# Reading the interface of a minibinder for L-rhamnose mutarotase

The starting design is a helical minibinder of 71 residues, set against L-rhamnose mutarotase from the Terrabacteria group.

Starting design: ESEAEVLKRILTRLMEEDPELFAESLLGLALRQGVSVEEVRRQFGEAESEEEAIELLKRMIIALAEYMESQ

Target: MQRVAFRLRVKPERLDEYIALHAAVWPELLSDLTAAGYRNYSIFADGPDLFGYLECDDWDAAGAAMSSSDANRRWQVWMSEFLETPVDPAAGQPLNLLRQVFFLE

The binder's first helix lays Glu3, Val6, Leu7 and Ile10 along the target stretch from Asp16 to Ala24. Its second helix meets target Ala23, Trp26, Pro27, Arg74 and Trp78. Every structure and outcome here is a prediction, with no binding measurement behind it.

Each variant is made from, and compared with, the working design, meaning the best so far. Mutations always refer to the binder.

## 1. Gly28Met

Problem: What happens when Gly28Met adds a long side chain to helix 2?

Solution: A large predicted loss. Glycine just grazes the target from Ala23 to Pro27, and with methionine the binder cannot be placed reliably. There is probably too little room against this stretch.

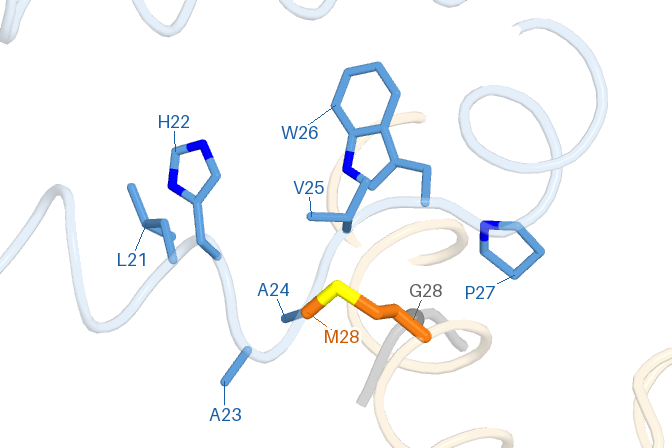
Gly28Met laid onto the earlier pose near target Ala23 to Pro27, with the old residue gray, the new one orange and target residues blue. The close-ups each come from a single predicted structure, whose polar contacts are dashed; the text goes by what most predictions agree on, which may be fewer bonds.

## 2. Arg32Val

Problem: How does Arg32Val fare, a turn further along?

Solution: It comes out behind in the prediction. Arginine rests against target Ala23, whereas the valine variant has no dependable pose. Valine branches close to the backbone, which may suit this helical site poorly.

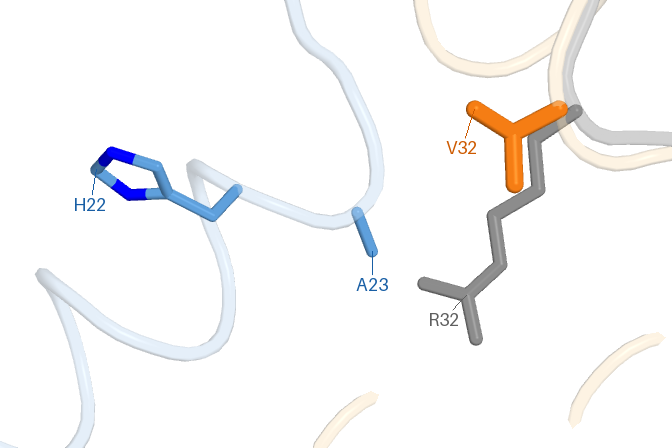
Arg32Val beside target His22 and Ala23.

## 3. Glu24Tyr/Arg32Thr

Problem: What if Glu24Tyr/Arg32Thr replaces two charges on helix 2?

Solution: The predicted loss is large. Binder Glu24 lies on target Trp26 and forms a salt bridge with target Arg74. Tyrosine cannot keep that bridge, and threonine branches as valine does. The new pose is uncertain, and either mutation could be responsible.

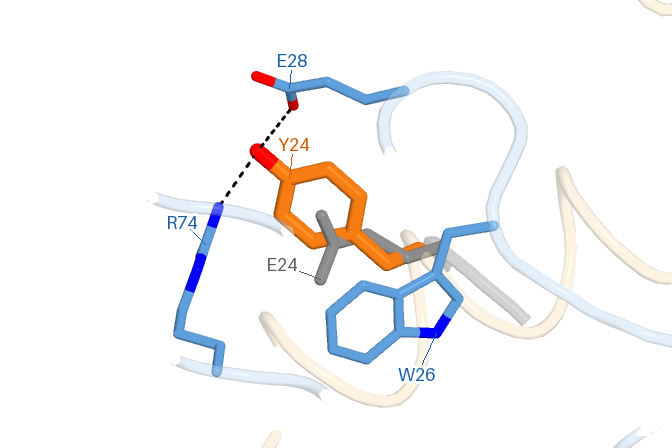
Glu24Tyr with target Trp26, Glu28 and Arg74.

## 4. Gly28Ser

Problem: What does a small polar side chain do, as in Gly28Ser?

Solution: The variant falls far behind in the prediction. Glycine's light touch on the target gives way to an uncertain placement, suggesting that even serine is too big here.

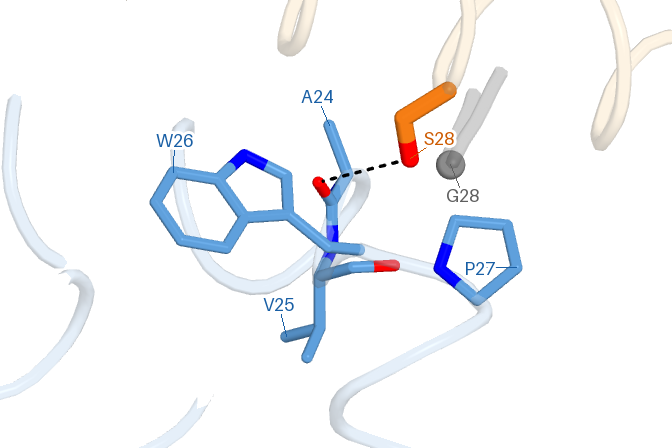
Gly28Ser near target Ala24, Val25, Trp26 and Pro27.

## 5. Arg32Asn

Problem: Arg32Asn trades a long, charged side chain for a short amide. Which is favored?

Solution: Asparagine gives a predicted gain and enters the working design. It keeps the contact with target Ala23, perhaps because it lacks the early branch of valine and threonine. Elsewhere, binder Arg13 no longer sits near the like charge of target Arg14, which may also help.

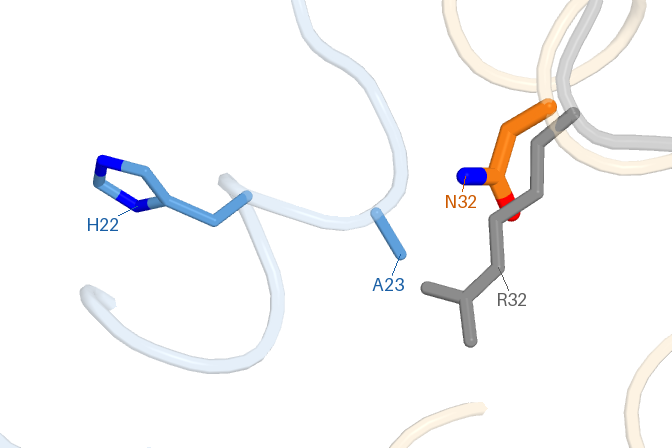
Arg32Asn beside target His22 and Ala23.

## 6. Val6Ile/Leu21Met

Problem: Where do the conservative exchanges Val6Ile/Leu21Met leave the design?

Solution: Ahead in the prediction, so both are carried forward. Binder Ile6 still meets target Asp16, Glu17 and Ala20, and binder Met21 still meets target Trp26 and Trp78. Binder Arg9 gains a salt bridge to target Glu17. The larger isoleucine may pack more fully, and flexible methionine often suits aromatic rings, but their contributions cannot be separated.

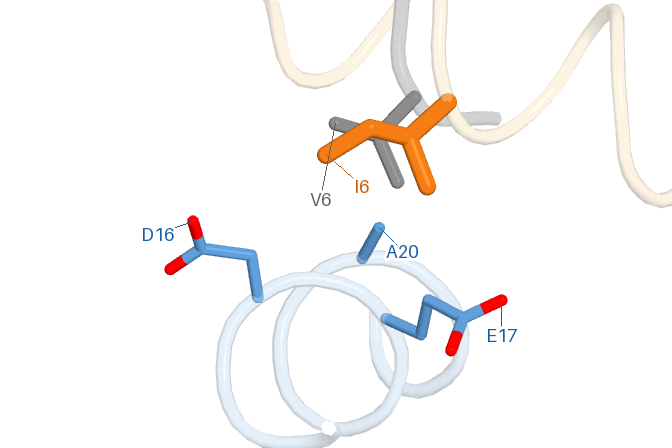
Val6Ile with target Asp16, Glu17 and Ala20.

## 7. Glu24Val/Asn32Glu

Problem: Glu24Val/Asn32Glu moves a negative charge along helix 2. What follows?

Solution: A large predicted loss. The new residues still touch target Trp26 and Ala23, respectively. Valine removes the like charge near target Glu28 but also the bridge to Arg74, and binder Leu31 leaves target Pro27. Neither mutation can be blamed alone.

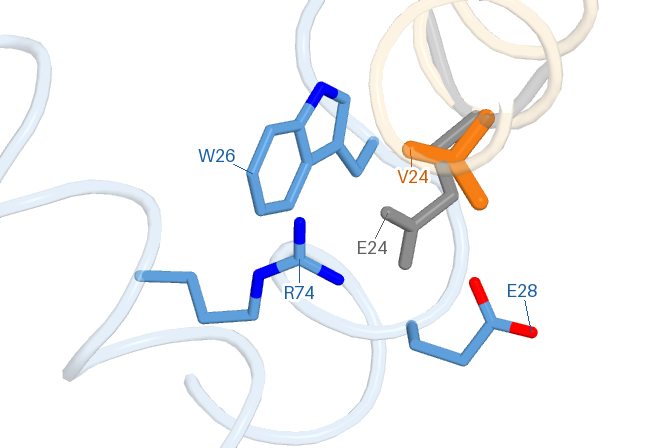
Glu24Val with target Trp26, Glu28 and Arg74.

## 8. Leu7Lys

Problem: How does helix 1 respond to Leu7Lys?

Solution: The prediction puts this variant far behind. Leucine covers target Ala20 and Leu21, while lysine keeps only Ala20. A charged tip is probably a poor match for this nonpolar patch.

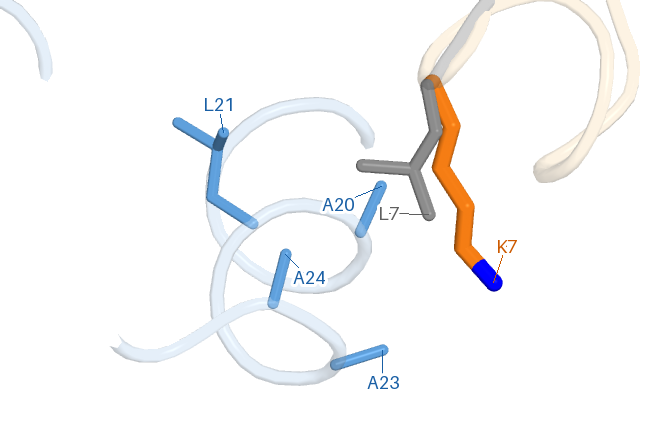
Leu7Lys near target Ala20, Leu21, Ala23 and Ala24.

## 9. Ile6Lys/Gly28Met

Problem: What comes of changing both interface helices with Ile6Lys/Gly28Met?

Solution: Another large predicted loss. No trustworthy pose remains to show whether lysine keeps isoleucine's contacts with target Asp16, Glu17 and Ala20. Gly28Met alone was enough for such a loss, so we learn little about lysine.

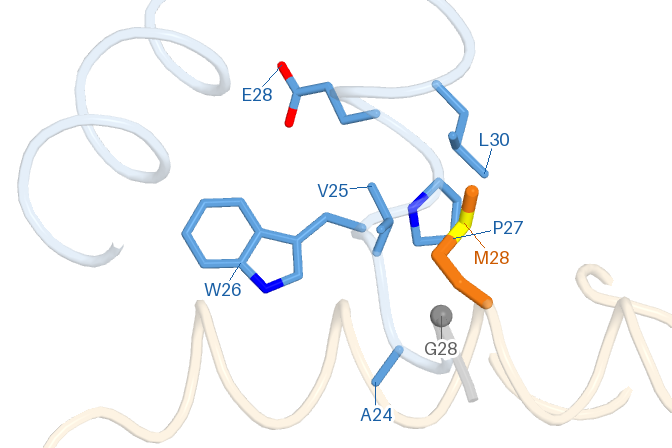
Gly28Met laid onto the earlier pose, near target Ala24 to Glu28 and Leu30.

## 10. Glu20Ala

Problem: Does Glu20Ala, which removes a charge from helix 2, matter?

Solution: The prediction is essentially unchanged, and the working design stays. Glutamate only brushes target Arg74, and alanine makes no lasting contact, so apparently little is given up.

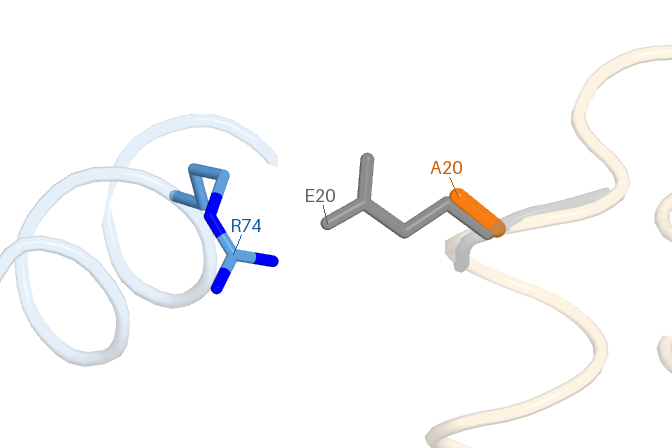
Glu20Ala near target Arg74.

## 11. Glu3Ile/Leu7Trp

Problem: Glu3Ile/Leu7Trp adds nonpolar surface to helix 1. With what result?

Solution: It lands far behind in the prediction. Tryptophan keeps target Ala20 and Leu21 and reaches Ala24, while binder Asn32 gains a hydrogen bond to the backbone of target Ala23. However, binder positions 3 and 6 both lose target Ala20. The bulky ring may lever the helix away, though its effect is not isolated.

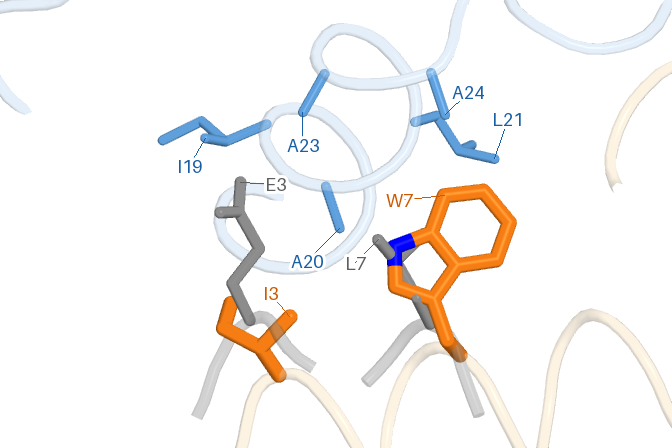
Leu7Trp and Glu3Ile with target Ile19, Ala20, Leu21, Ala23 and Ala24.

## 12. Phe22Ala

Problem: What is the effect of removing a ring from helix 2 with Phe22Ala?

Solution: A large predicted gain, making this the working design. Neither residue steadily touches the target, so the contacts do not explain it. A change in how the binder's own helices settle is one possibility.

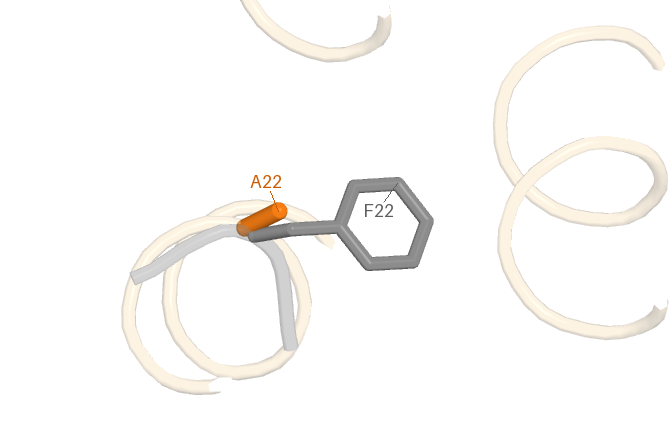
Phe22Ala, with no target residue close enough to draw.

## 13. Glu24Met/Leu31Trp

Problem: How does Glu24Met/Leu31Trp compare?

Solution: It is about level in the prediction and is not kept. Methionine stays on target Trp26, shedding both the like charge near Glu28 and the bridge to Arg74. Binder Asp18 and Glu20 now pair with that arginine, possibly compensating. Binder position 31 shifts from target Pro27 to Leu30, and binder Leu29 loses target Ala23.

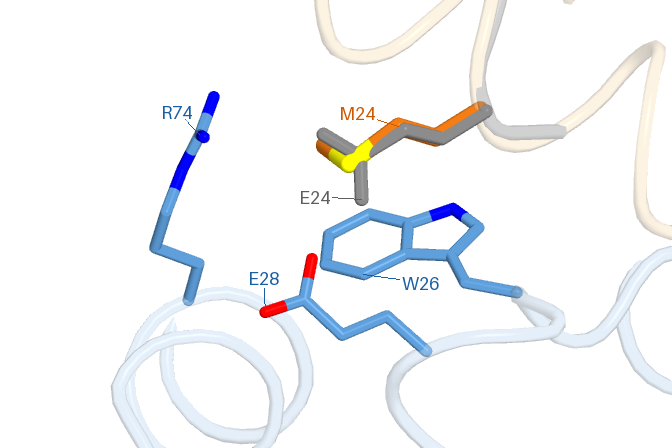
Glu24Met with target Trp26, Glu28 and Arg74.

## 14. Ile6Ala/Leu27Ile

Problem: Ile6Ala/Leu27Ile shortens one side chain and reshapes another. Which way does it go?

Solution: The result is a predicted loss. Binder Ile27 retains target Pro27, but binder Ala6 merely skims target Asp16 and Ala20. Binder Arg9 leans on target Glu17, while binder Glu1 and Arg13 approach the like charges of target Asp16 and Arg14. Thinner packing at position 6 is a plausible but unproven cause.

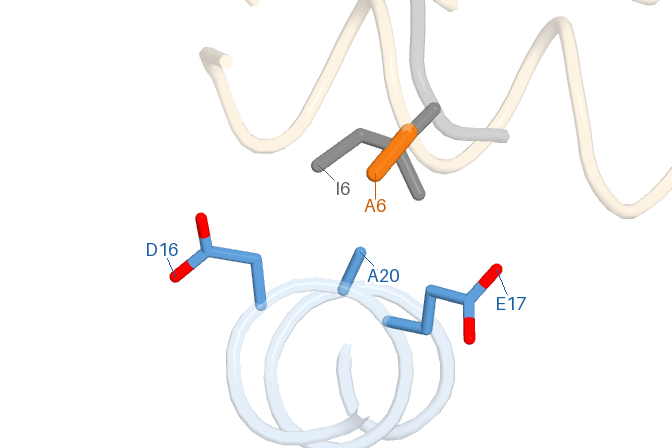
Ile6Ala with target Asp16, Glu17 and Ala20.

## 15. Glu24Asp/Tyr67Trp

Problem: What do a shorter acid and a larger ring bring in Glu24Asp/Tyr67Trp?

Solution: No appreciable predicted change, so neither is adopted. Aspartate keeps target Trp26 and the Arg74 bridge while avoiding Glu28. Binder position 67, on helix 4, has no steady contact with either ring in place.

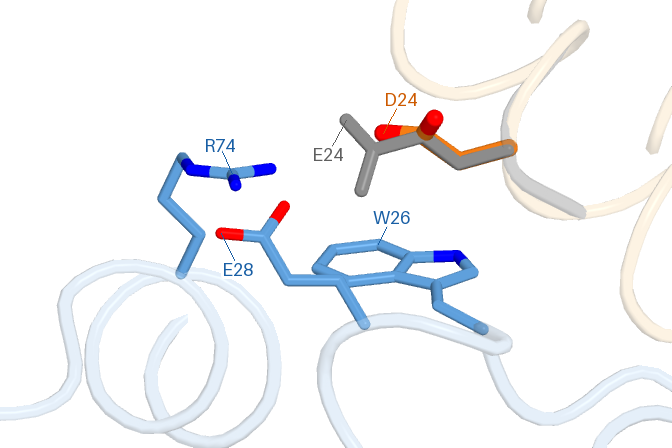
Glu24Asp with target Trp26, Glu28 and Arg74.

## 16. Glu5Gln/Met15Ala

Problem: Glu5Gln/Met15Ala takes charge and bulk from helix 1. How does it rank?

Solution: It comes out ahead in the prediction and becomes the working design. Neither position steadily meets the target before or after, so the contacts offer no explanation, and neither mutation earns separate credit.

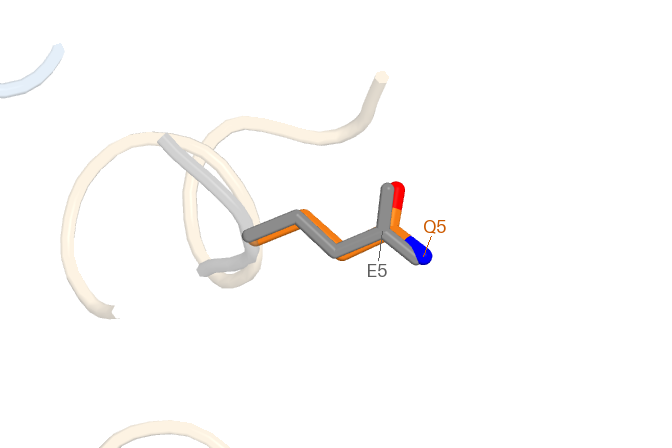
Glu5Gln, with no target residue near enough to show.

## 17. Glu24Asp/Leu31Tyr

Problem: What happens on helix 2 with Glu24Asp/Leu31Tyr?

Solution: The prediction is roughly a tie, and the working design stands. Aspartate stays on target Trp26 and near Glu28, and restores the Arg74 bridge that the working design now lacks. Tyrosine settles against target Leu30, which leucine only grazes. These added contacts bring no evident advantage.

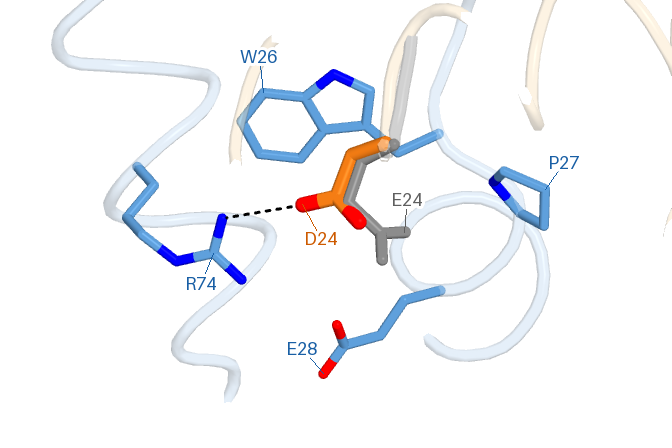
Glu24Asp with target Trp26, Pro27, Glu28 and Arg74.

## What this target wants

The best design carries Glu5Gln/Val6Ile/Met15Ala/Leu21Met/Phe22Ala/Arg32Asn. It comes out far ahead of the start in the prediction, with a confidently modelled interface.

Final design: ESEAQILKRILTRLAEEDPEMAAESLLGLALNQGVSVEEVRRQFGEAESEEEAIELLKRMIIALAEYMESQ

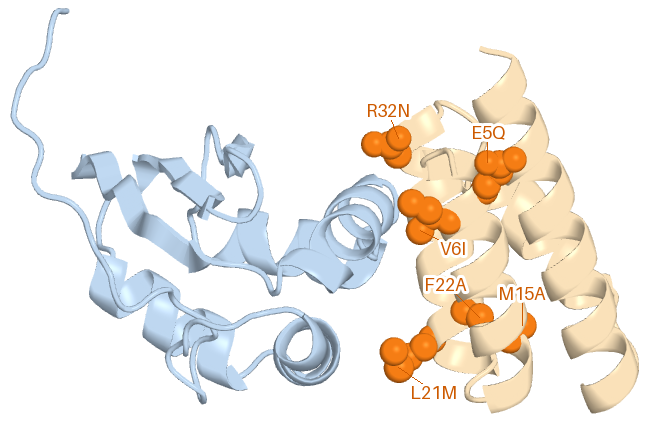
The final complex, with the target pale blue, the binder pale orange and side chains that differ from the start as orange spheres.

On helix 1, the predictions favor medium-sized aliphatic side chains: binder Ile6, Leu7 and Ile10 cover the target surface around Glu17, Ala20 and Leu21. Binder Arg9 adds a salt bridge to target Glu17. Nonpolar binder Leu14 and Met21 meet target Trp78, and Met21 also lies against target Trp26, to which binder Ser25 makes a hydrogen bond.

Further along helix 2, they favor glycine at 28 and asparagine at 32, with binder Leu27 on target Pro27 and binder Leu29 on target Ala23 and Ala24. In the pairs tried, binder position 24 accepts aspartate or methionine, and 31 accepts an aromatic ring. Away from the interface, alanine is strongly favored over phenylalanine at binder position 22.

The predictions argue against a side chain at binder position 28, lysine at 7 and valine at 32. Alanine at 6, tryptophan at 7, tyrosine or valine at 24, and threonine or glutamate at 32 also warrant caution, although each appears only alongside another mutation.